# A helical minibinder against an archaeal DUF59 protein

The surface covered on this target, a DUF59 domain-containing protein from Archaea, is built from two helices and their neighboring loops, and it mixes nonpolar side chains with charged ones. The binder is a helical miniprotein of 80 residues.

Target sequence: MKPKKVLAVKRRLTRLIGTWKDPHTEQSLSETSQIQGLEVTETGKVNIAVVPERPHCPCCLFDLRDLRLKITQIKGVTSVEMIVTGVPAAERWTRVLNPQ

Starting binder sequence: SERELKRGILRAMAEAAEELKRLGKKYGATEREFLRAVKALLRRIYRPEYEGNLAAFVRAFRRLVREFEKWARRLAAAKN

The predicted pose of the binder on its target:
């Protein structure tokens, strides 16, 4: 993927995150520090690390899965890996968030 | 005891999520259909107060899985 295309993907991703409202706070993910890491590779893979707003709320879990789905739909994205960090049972969260 | 409550809730949540995933695959739900249904059912069934009561939490998730399976069966029938 050419650098201009990677930048375009990054721009689309930033817009999505900046408008994605957390189900508990009604604030965007960029305002709540839930995004702990974000990378777009030259192959179009998105690596994103998130801290759920509430570590044991099912609404947070399925909201993050919906976000993951929306990221897969961004033009230029070939795959998405969403890693949960900063909470108990982060590995279980990560497994459930990634459908494979 | 607080720690044990939170650990039990996380386990119950993870187990329910895996069962929902299995049912969605079993009945051919797309990921979009799956998420729309689960989020709608959670809005109807889940209450934040359940986070302080493991038995209530487990009952709510048992109901969620049952209602989801009913929905998934109807989805599969409509596609045939």
């Amino acid at each position: 993927m050419k650098p201009k295309k990677v930048l375009a993907v990054k721009r689309r991703l930033t817009r999505l995150i900046g408008t994605w409202k957390d189900p508990h706070t009604e604030q965007s993910l960029s305002e709540t520090s839930q995004i702990q890491g974000l990378e777009v590779t030259e192959t179009g893979k998105v690596n994103i690390a998130v801290v759920p707003e509430r570590p044991h709320c099912p609404c947070c879990l399925f909201d993050l899965r919906d976000l993951r789905l929306k990221i897969t739909q961004i033009k230029g994205v070939t795959s998405v890996e969403m890693i949960v960090t900063g909470v108990p049972a982060a590995e279980r969260w990560t497994r459930v968030l990634n459908p494979q | 005891s607080e720690r044990e409550l939170k650990r039990g809730i996380l386990r119950a949540m993870a187990e329910a999520a895996e069962e929902l995933k299995r049912l969605g695959k079993k009945y051919g739900a797309t990921e979009r259909e799956f998420l729309r249904a689960v989020k709608a059912l959670l809005r109807r069934i889940y209450r934040p107060e359940y986070e302080g009561n493991l038995a209530a939490f487990v009952r709510a998730f048992r109901r969620l899985v049952r209602e989801f399976e009913k929905w998934a069966r109807r989805l599969a029938a409509a596609k045939n």

Nothing here is measured in a lab: the structures are predicted, and each effect is judged by computation. Each candidate is built on the baseline, the best design so far, and compared with it. Mutations always refer to the binder.

## The target's His56 loop and adjoining helix

The first candidate combines L10V and L35N. Binder Leu10, in helix 1, rests on target His56 and Pro88, while binder Leu35, in helix 2, lies against target Arg65, Asp66 and Leu69. The pair is predicted to bind worse. No reliable pose emerges; both mutations remove nonpolar surface, but their effects cannot be separated.

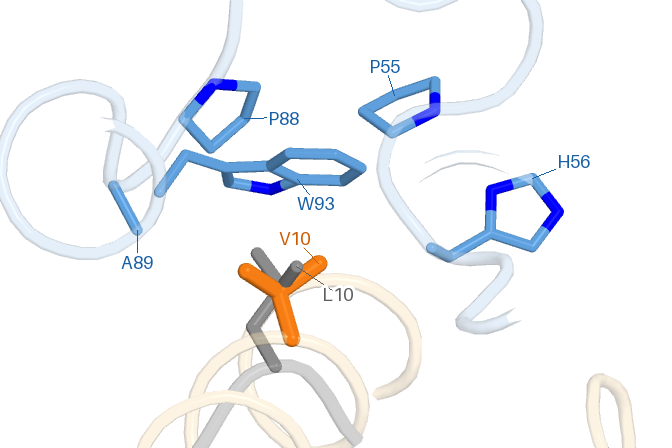
L10V near target His56 and Pro88, with the old side chain gray, the new one orange and target residues blue. In every panel, a dashed line is a polar contact in that particular model; the text counts only contacts that most of the models share.

Y46F removes the hydroxyl from a binder loop tyrosine that touches target Pro58. The calculation disfavors it. The binder cannot be placed with confidence, so contacts offer no explanation.

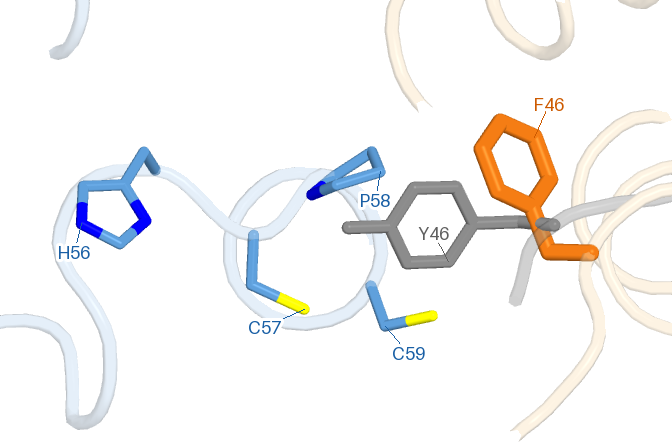
Y46F, laid onto the earlier design's pose, near target Pro58 and Cys59.

L35K puts lysine in place of the leucine lying on target Arg65, Asp66 and Leu69. The modelled interaction gets weaker. The pose is again uncertain, though a charged group plausibly makes a poor substitute for leucine's nonpolar packing. The starting design remains the baseline.

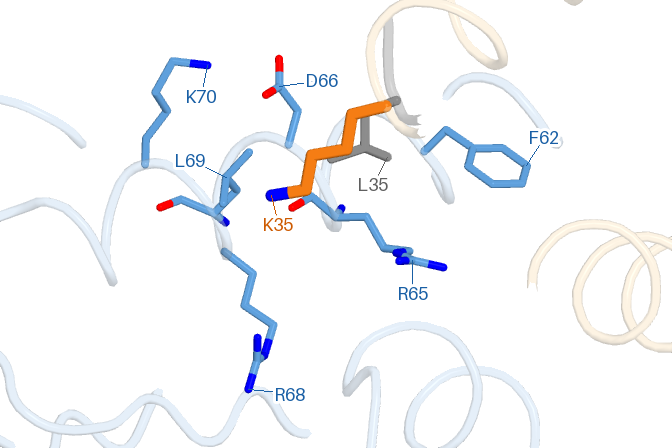
L35K, overlaid on the earlier design's pose, with target Arg65, Asp66 and Leu69.

## The target helix around Trp93

A14F enlarges a helix 1 alanine that touches only target Arg92. The result is a large predicted gain. The new ring reaches target Ala89, Arg92, Trp93 and Val96, and binder Leu20 picks up target Phe62. Phenylalanine probably buries a hydrophobic patch that a methyl group leaves uncovered. A14F joins the baseline.

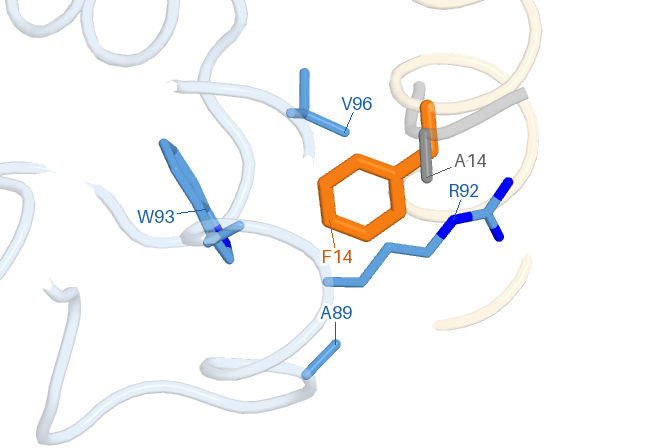
A14F among target Ala89, Arg92, Trp93 and Val96.

## The target surface from Arg54 to Leu69

In helix 3, binder Glu51 forms a salt bridge with target Arg54 and touches target His56. Replacing it through E51W is computed to be strongly unfavorable. Tryptophan finds no stable partner, and binder Phe14 and Phe57 lose target Val96 and Pro58, respectively. Trading the charge for a bulky ring seems to disturb how the binder sits.

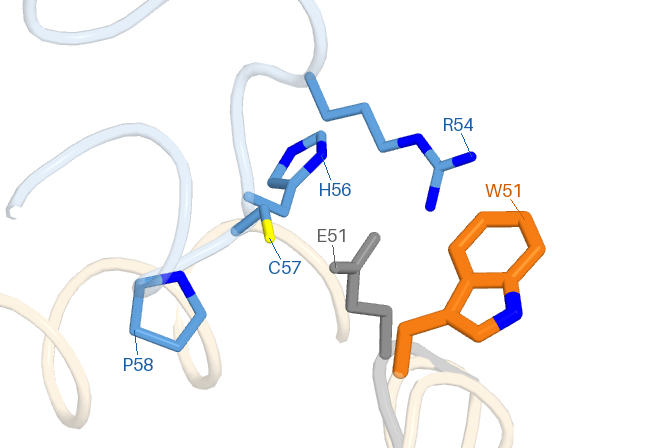
E51W beside target Arg54 and His56.

F34L shrinks a helix 2 residue that lies against target Phe62 and Arg65. Predicted binding is about the same, and the baseline keeps phenylalanine. Leucine only grazes target Arg65, but binder Lys21 gains contact with target Pro99 and a hydrogen bond to the backbone of target Asn98, which may compensate.

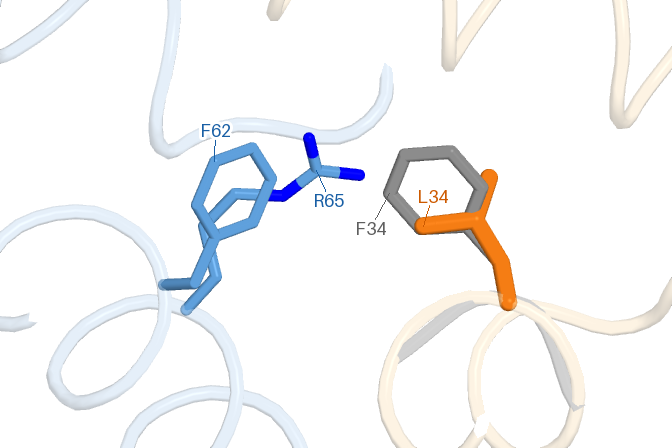
F34L next to target Phe62 and Arg65.

The next candidate pairs L10Y with V38L. In the baseline, binder Leu10 touches target His56, and binder Val38, in helix 2, meets target Phe62. Together they give a large predicted loss. The tyrosine hydrogen-bonds to the backbone of target Pro55 and contacts target His56, Pro88 and Ala89, while binder Phe14 loses Ala89. Binder Leu38 still meets target Phe62. Crowding at either site could be responsible.

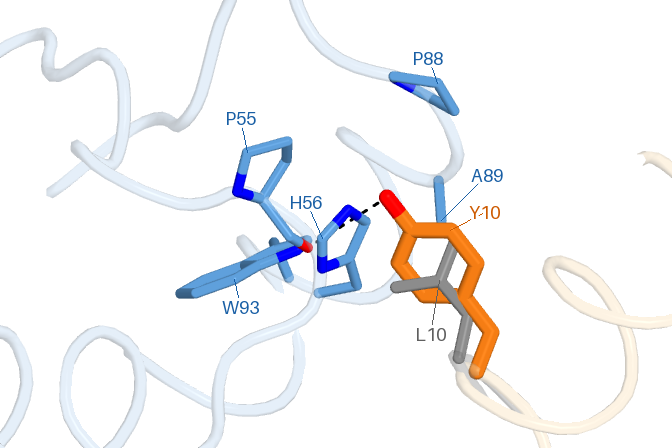
L10Y with target Pro55, His56, Pro88 and Ala89.

F34W and F57W enlarge two binder rings, the first on target Phe62 and Arg65, the second, in helix 4, on target Pro58. This candidate is predicted to bind much worse. Both tryptophans keep those partners, but binder Met13 loses target Cys57 and binder Tyr46 loses target Pro58. One or both larger rings may push neighboring side chains off the surface.

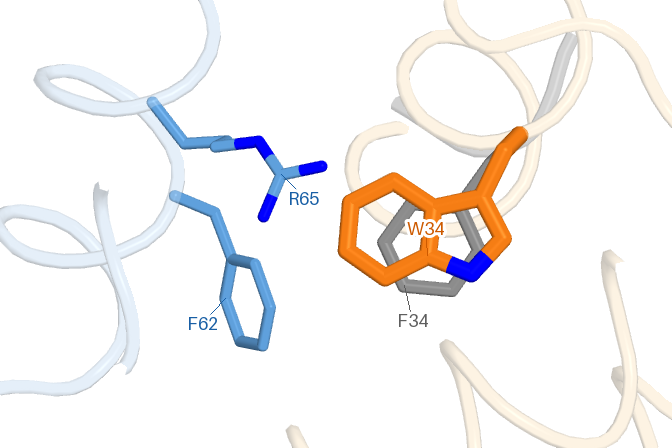
F34W alongside target Phe62 and Arg65.

I9V trims a helix 1 residue that only brushes target His56. The calculation is indifferent, and the mutation is not kept. Valine makes the same glancing contact, so the missing carbon probably contributes little.

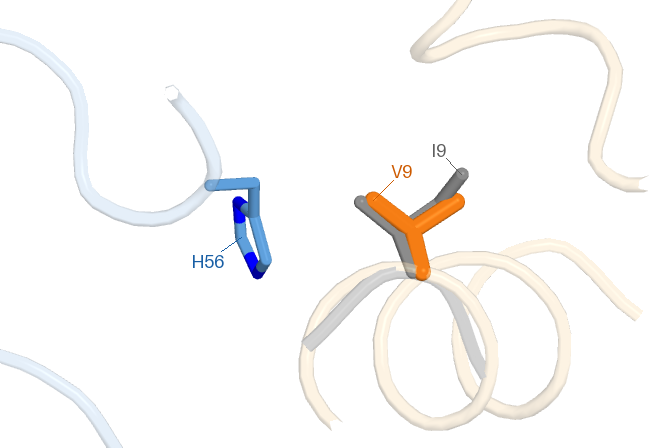
I9V near target His56.

L35Q offers a neutral amide where leucine covers target Arg65, Asp66 and Leu69. The modelled interaction gets much weaker. Glutamine hydrogen-bonds to target Arg65 and the backbone of target Phe62, yet gives up target Asp66 and Leu69. Binder Phe14 and Phe34 also lose target Val96 and Arg65, respectively, although binder Lys21 bonds to the backbone of target Asn98. Hydrogen bonds must repay the cost of taking polar groups out of water, and these apparently cannot also replace the lost packing.

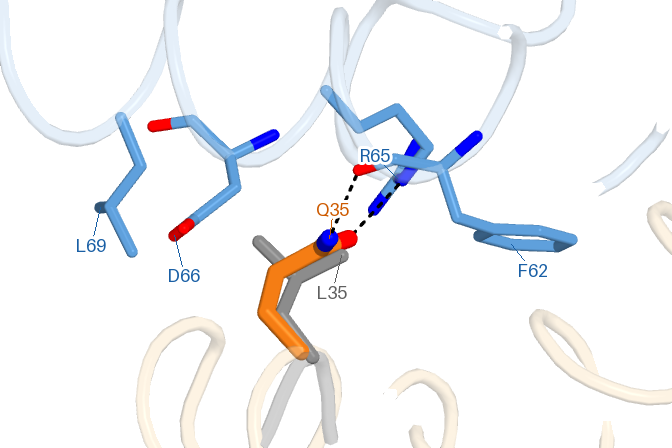
L35Q with target Phe62, Arg65, Asp66 and Leu69.

## Around target Arg92, Pro58 and Arg65

E18D and F61M come together. Binder Glu18, in helix 1, scarcely reaches target Val96, and binder Phe61, in helix 4, rests on target Pro58. The pair is favored by the calculation, and both enter the baseline. Aspartate forms a salt bridge with target Arg92, while methionine preserves the proline contact. The new charge pair is an appealing explanation, but the flexible methionine may also fit better, and neither is tested alone.

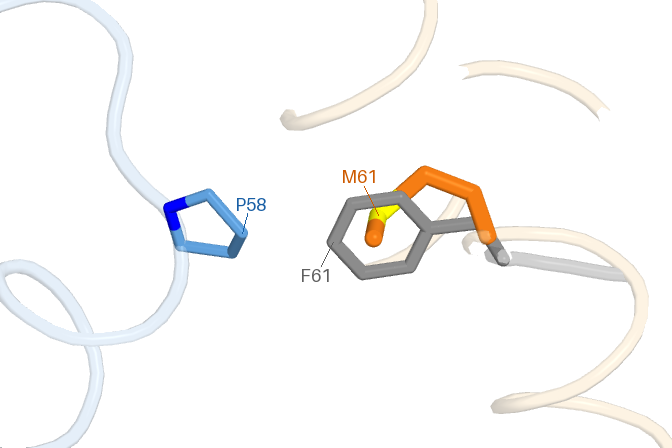
F61M beside target Pro58.

E31Q neutralizes a helix 2 glutamate that forms a salt bridge with target Arg65 and touches target Leu69. The modelled interaction is essentially unchanged, so glutamate stays. Glutamine hydrogen-bonds to the same arginine and keeps the leucine contact, suggesting that a polar partner suffices here without a full charge.

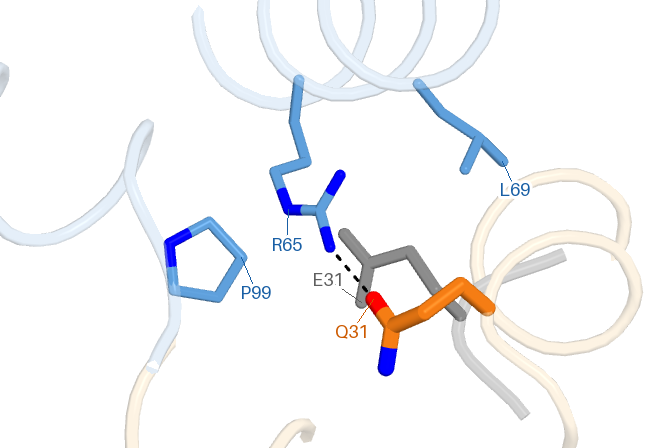
E31Q near target Arg65 and Leu69.

K21E reverses the charge of a helix 1 lysine that now only skims target Gln100. It is computed to be favorable and is carried forward. Glutamate makes a salt bridge with target Arg65, and binder Ala17 settles against target Phe62 and Val96. An acid probably complements that arginine better than another positive charge does, drawing the helix closer.

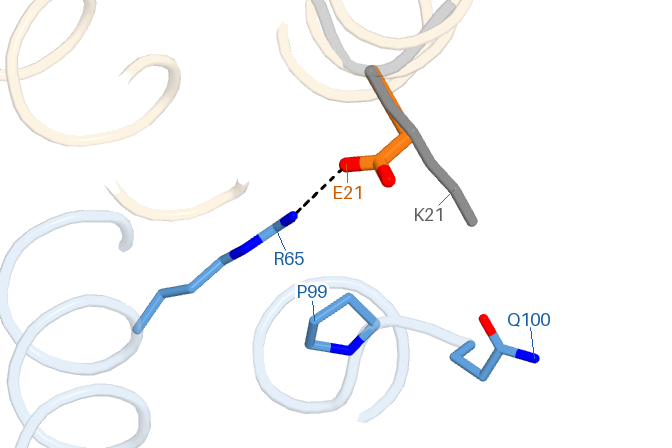
K21E with target Arg65, Pro99 and Gln100.

## The target surface from Pro88 to Val96

L10Y now appears alone, replacing a leucine that contacts target His56 and Pro88. There is no clear predicted gain or loss, and leucine is retained. Tyrosine adds target Pro55 and Ala89 and a hydrogen bond to the backbone of target Pro88. Binder Pro48 gains target His24, but binder Met13 loses target Trp93, perhaps evening the balance. This tolerance points toward V38L as the problem in the earlier pair, although the baseline has changed since then.

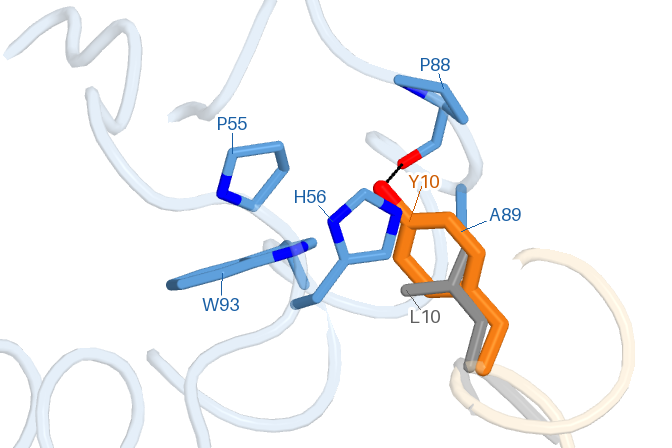
L10Y among target Pro55, His56, Pro88 and Trp93.

F14Y and E31Y introduce two tyrosines. Binder Phe14 sits among target Leu61, Ala89, Arg92, Trp93 and Val96, while binder Glu31 pairs with target Arg65 and touches target Leu69. The calculation strongly disfavors this candidate. Binder Tyr14 retains only target Arg92 and Val96, and binder Tyr31 keeps the leucine contact without the salt bridge. A hydroxyl may suit the nonpolar pocket poorly, but the lost charge pair could matter too.

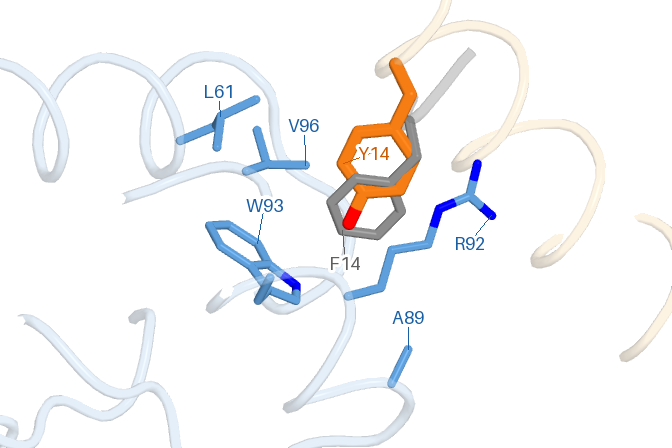
F14Y with target Leu61, Ala89, Arg92, Trp93 and Val96.

## Along the target helix from Pro58 to Leu69

F57S replaces a helix 4 ring on target Pro58 with a small polar side chain. Predicted binding holds about level, and the baseline is unchanged. Serine makes no lasting contact, and binder Ile9 and Ala17 lose target His56 and Phe62, respectively. Meanwhile binder Pro48 gains target His24 and binder Glu51 gains target Arg54, so a small rearrangement may make up for the missing ring.

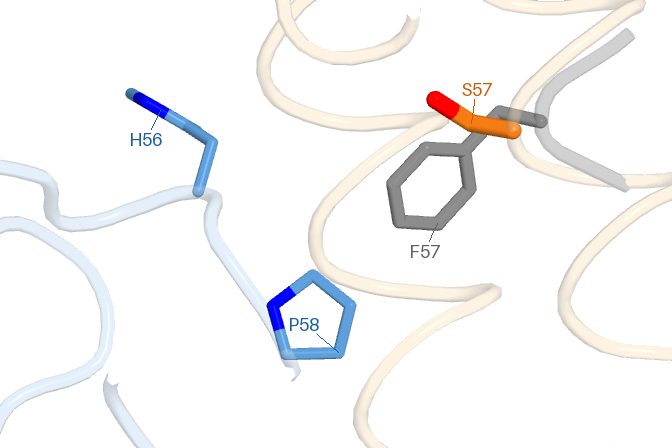
F57S near target His56 and Pro58.

E31I puts a branched hydrocarbon in place of the glutamate that engages target Arg65 and Leu69. It is predicted to bind worse. Isoleucine keeps only the leucine contact, while binder Ala17 loses target Val96 and binder Phe34 loses target Arg65. Since glutamine is tolerated here, the likely deficit is a hydrogen-bonding partner for the arginine.

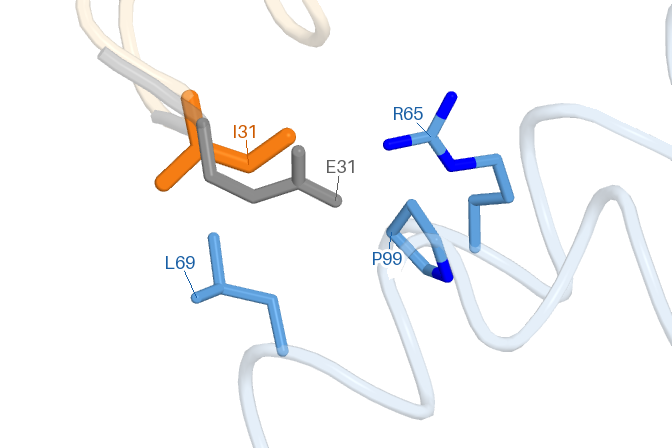
E31I beside target Arg65 and Leu69.

L35K is combined with E51D. Binder Leu35 covers target Arg65, Asp66 and Leu69, and binder Glu51 now lies against target His56 and Cys57. The predicted loss is large. Lysine retains only target Asp66, and aspartate only target His56. Binder Lys39 loses its salt bridge to target Asp63 and its packing against target Asp66, and binder Ala17 leaves target Val96. L35K is unfavorable alone on the starting design and probably contributes here, while the share due to E51D is unknown.

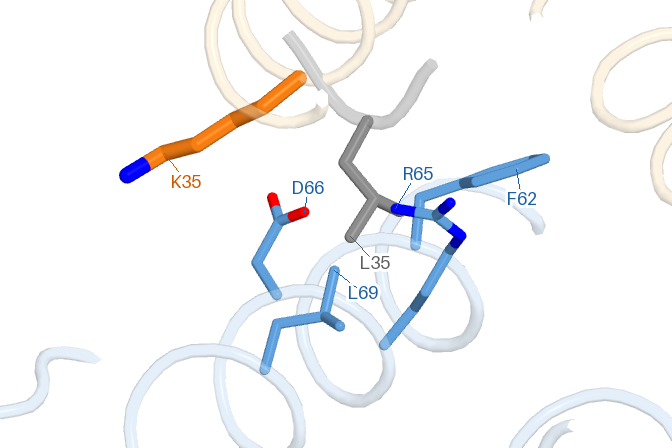
L35K with target Phe62, Arg65, Asp66 and Leu69.

## The interface as a whole

The best design in the series carries A14F, E18D, K21E and F61M. It is predicted to bind much better than the start, with a confidently modelled interface.

Final binder sequence: SERELKRGILRAMFEAADELERLGKKYGATEREFLRAVKALLRRIYRPEYEGNLAAFVRAMRRLVREFEKWARRLAAAKN

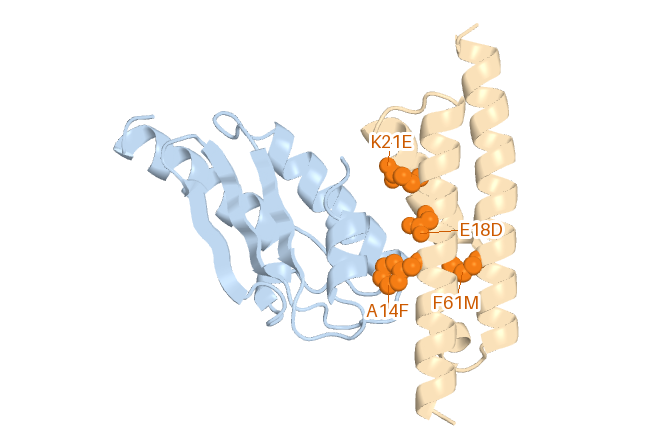
The final complex, with the target pale blue, the binder pale orange and the side chains that differ from the start shown as orange spheres.

The predictions favor nonpolar side chains at two key binder positions: phenylalanine at 14, in the pocket beside target Trp93, and leucine at 35, across target Arg65, Asp66 and Leu69. Binder Met13, Val38, Leu42 and Tyr46 cover the target stretch from Cys57 to Phe62, and tyrosine is preferred to phenylalanine at 46.

Around this core, the calculations favor polar partners for the target's charges. Target Arg65 is best served by glutamate at binder position 21 and glutamate or glutamine at 31. Binder Asp18, facing target Arg92, is favored together with Met61. Binder Lys39 pairs with target Asp63 and Asp66, though it is never varied. Binder positions 9, 10, 34 and 57 each tolerate the single replacement tried.

The predictions argue against polar or charged residues at binder position 35, isoleucine at 31 and tryptophan in place of Glu51. They also disfavor the paired enlargements at 10 and 38, at 34 and 57, and at 14 and 31. Added bulk appears to help where it fills uncovered nonpolar surface and leaves the neighboring contacts intact.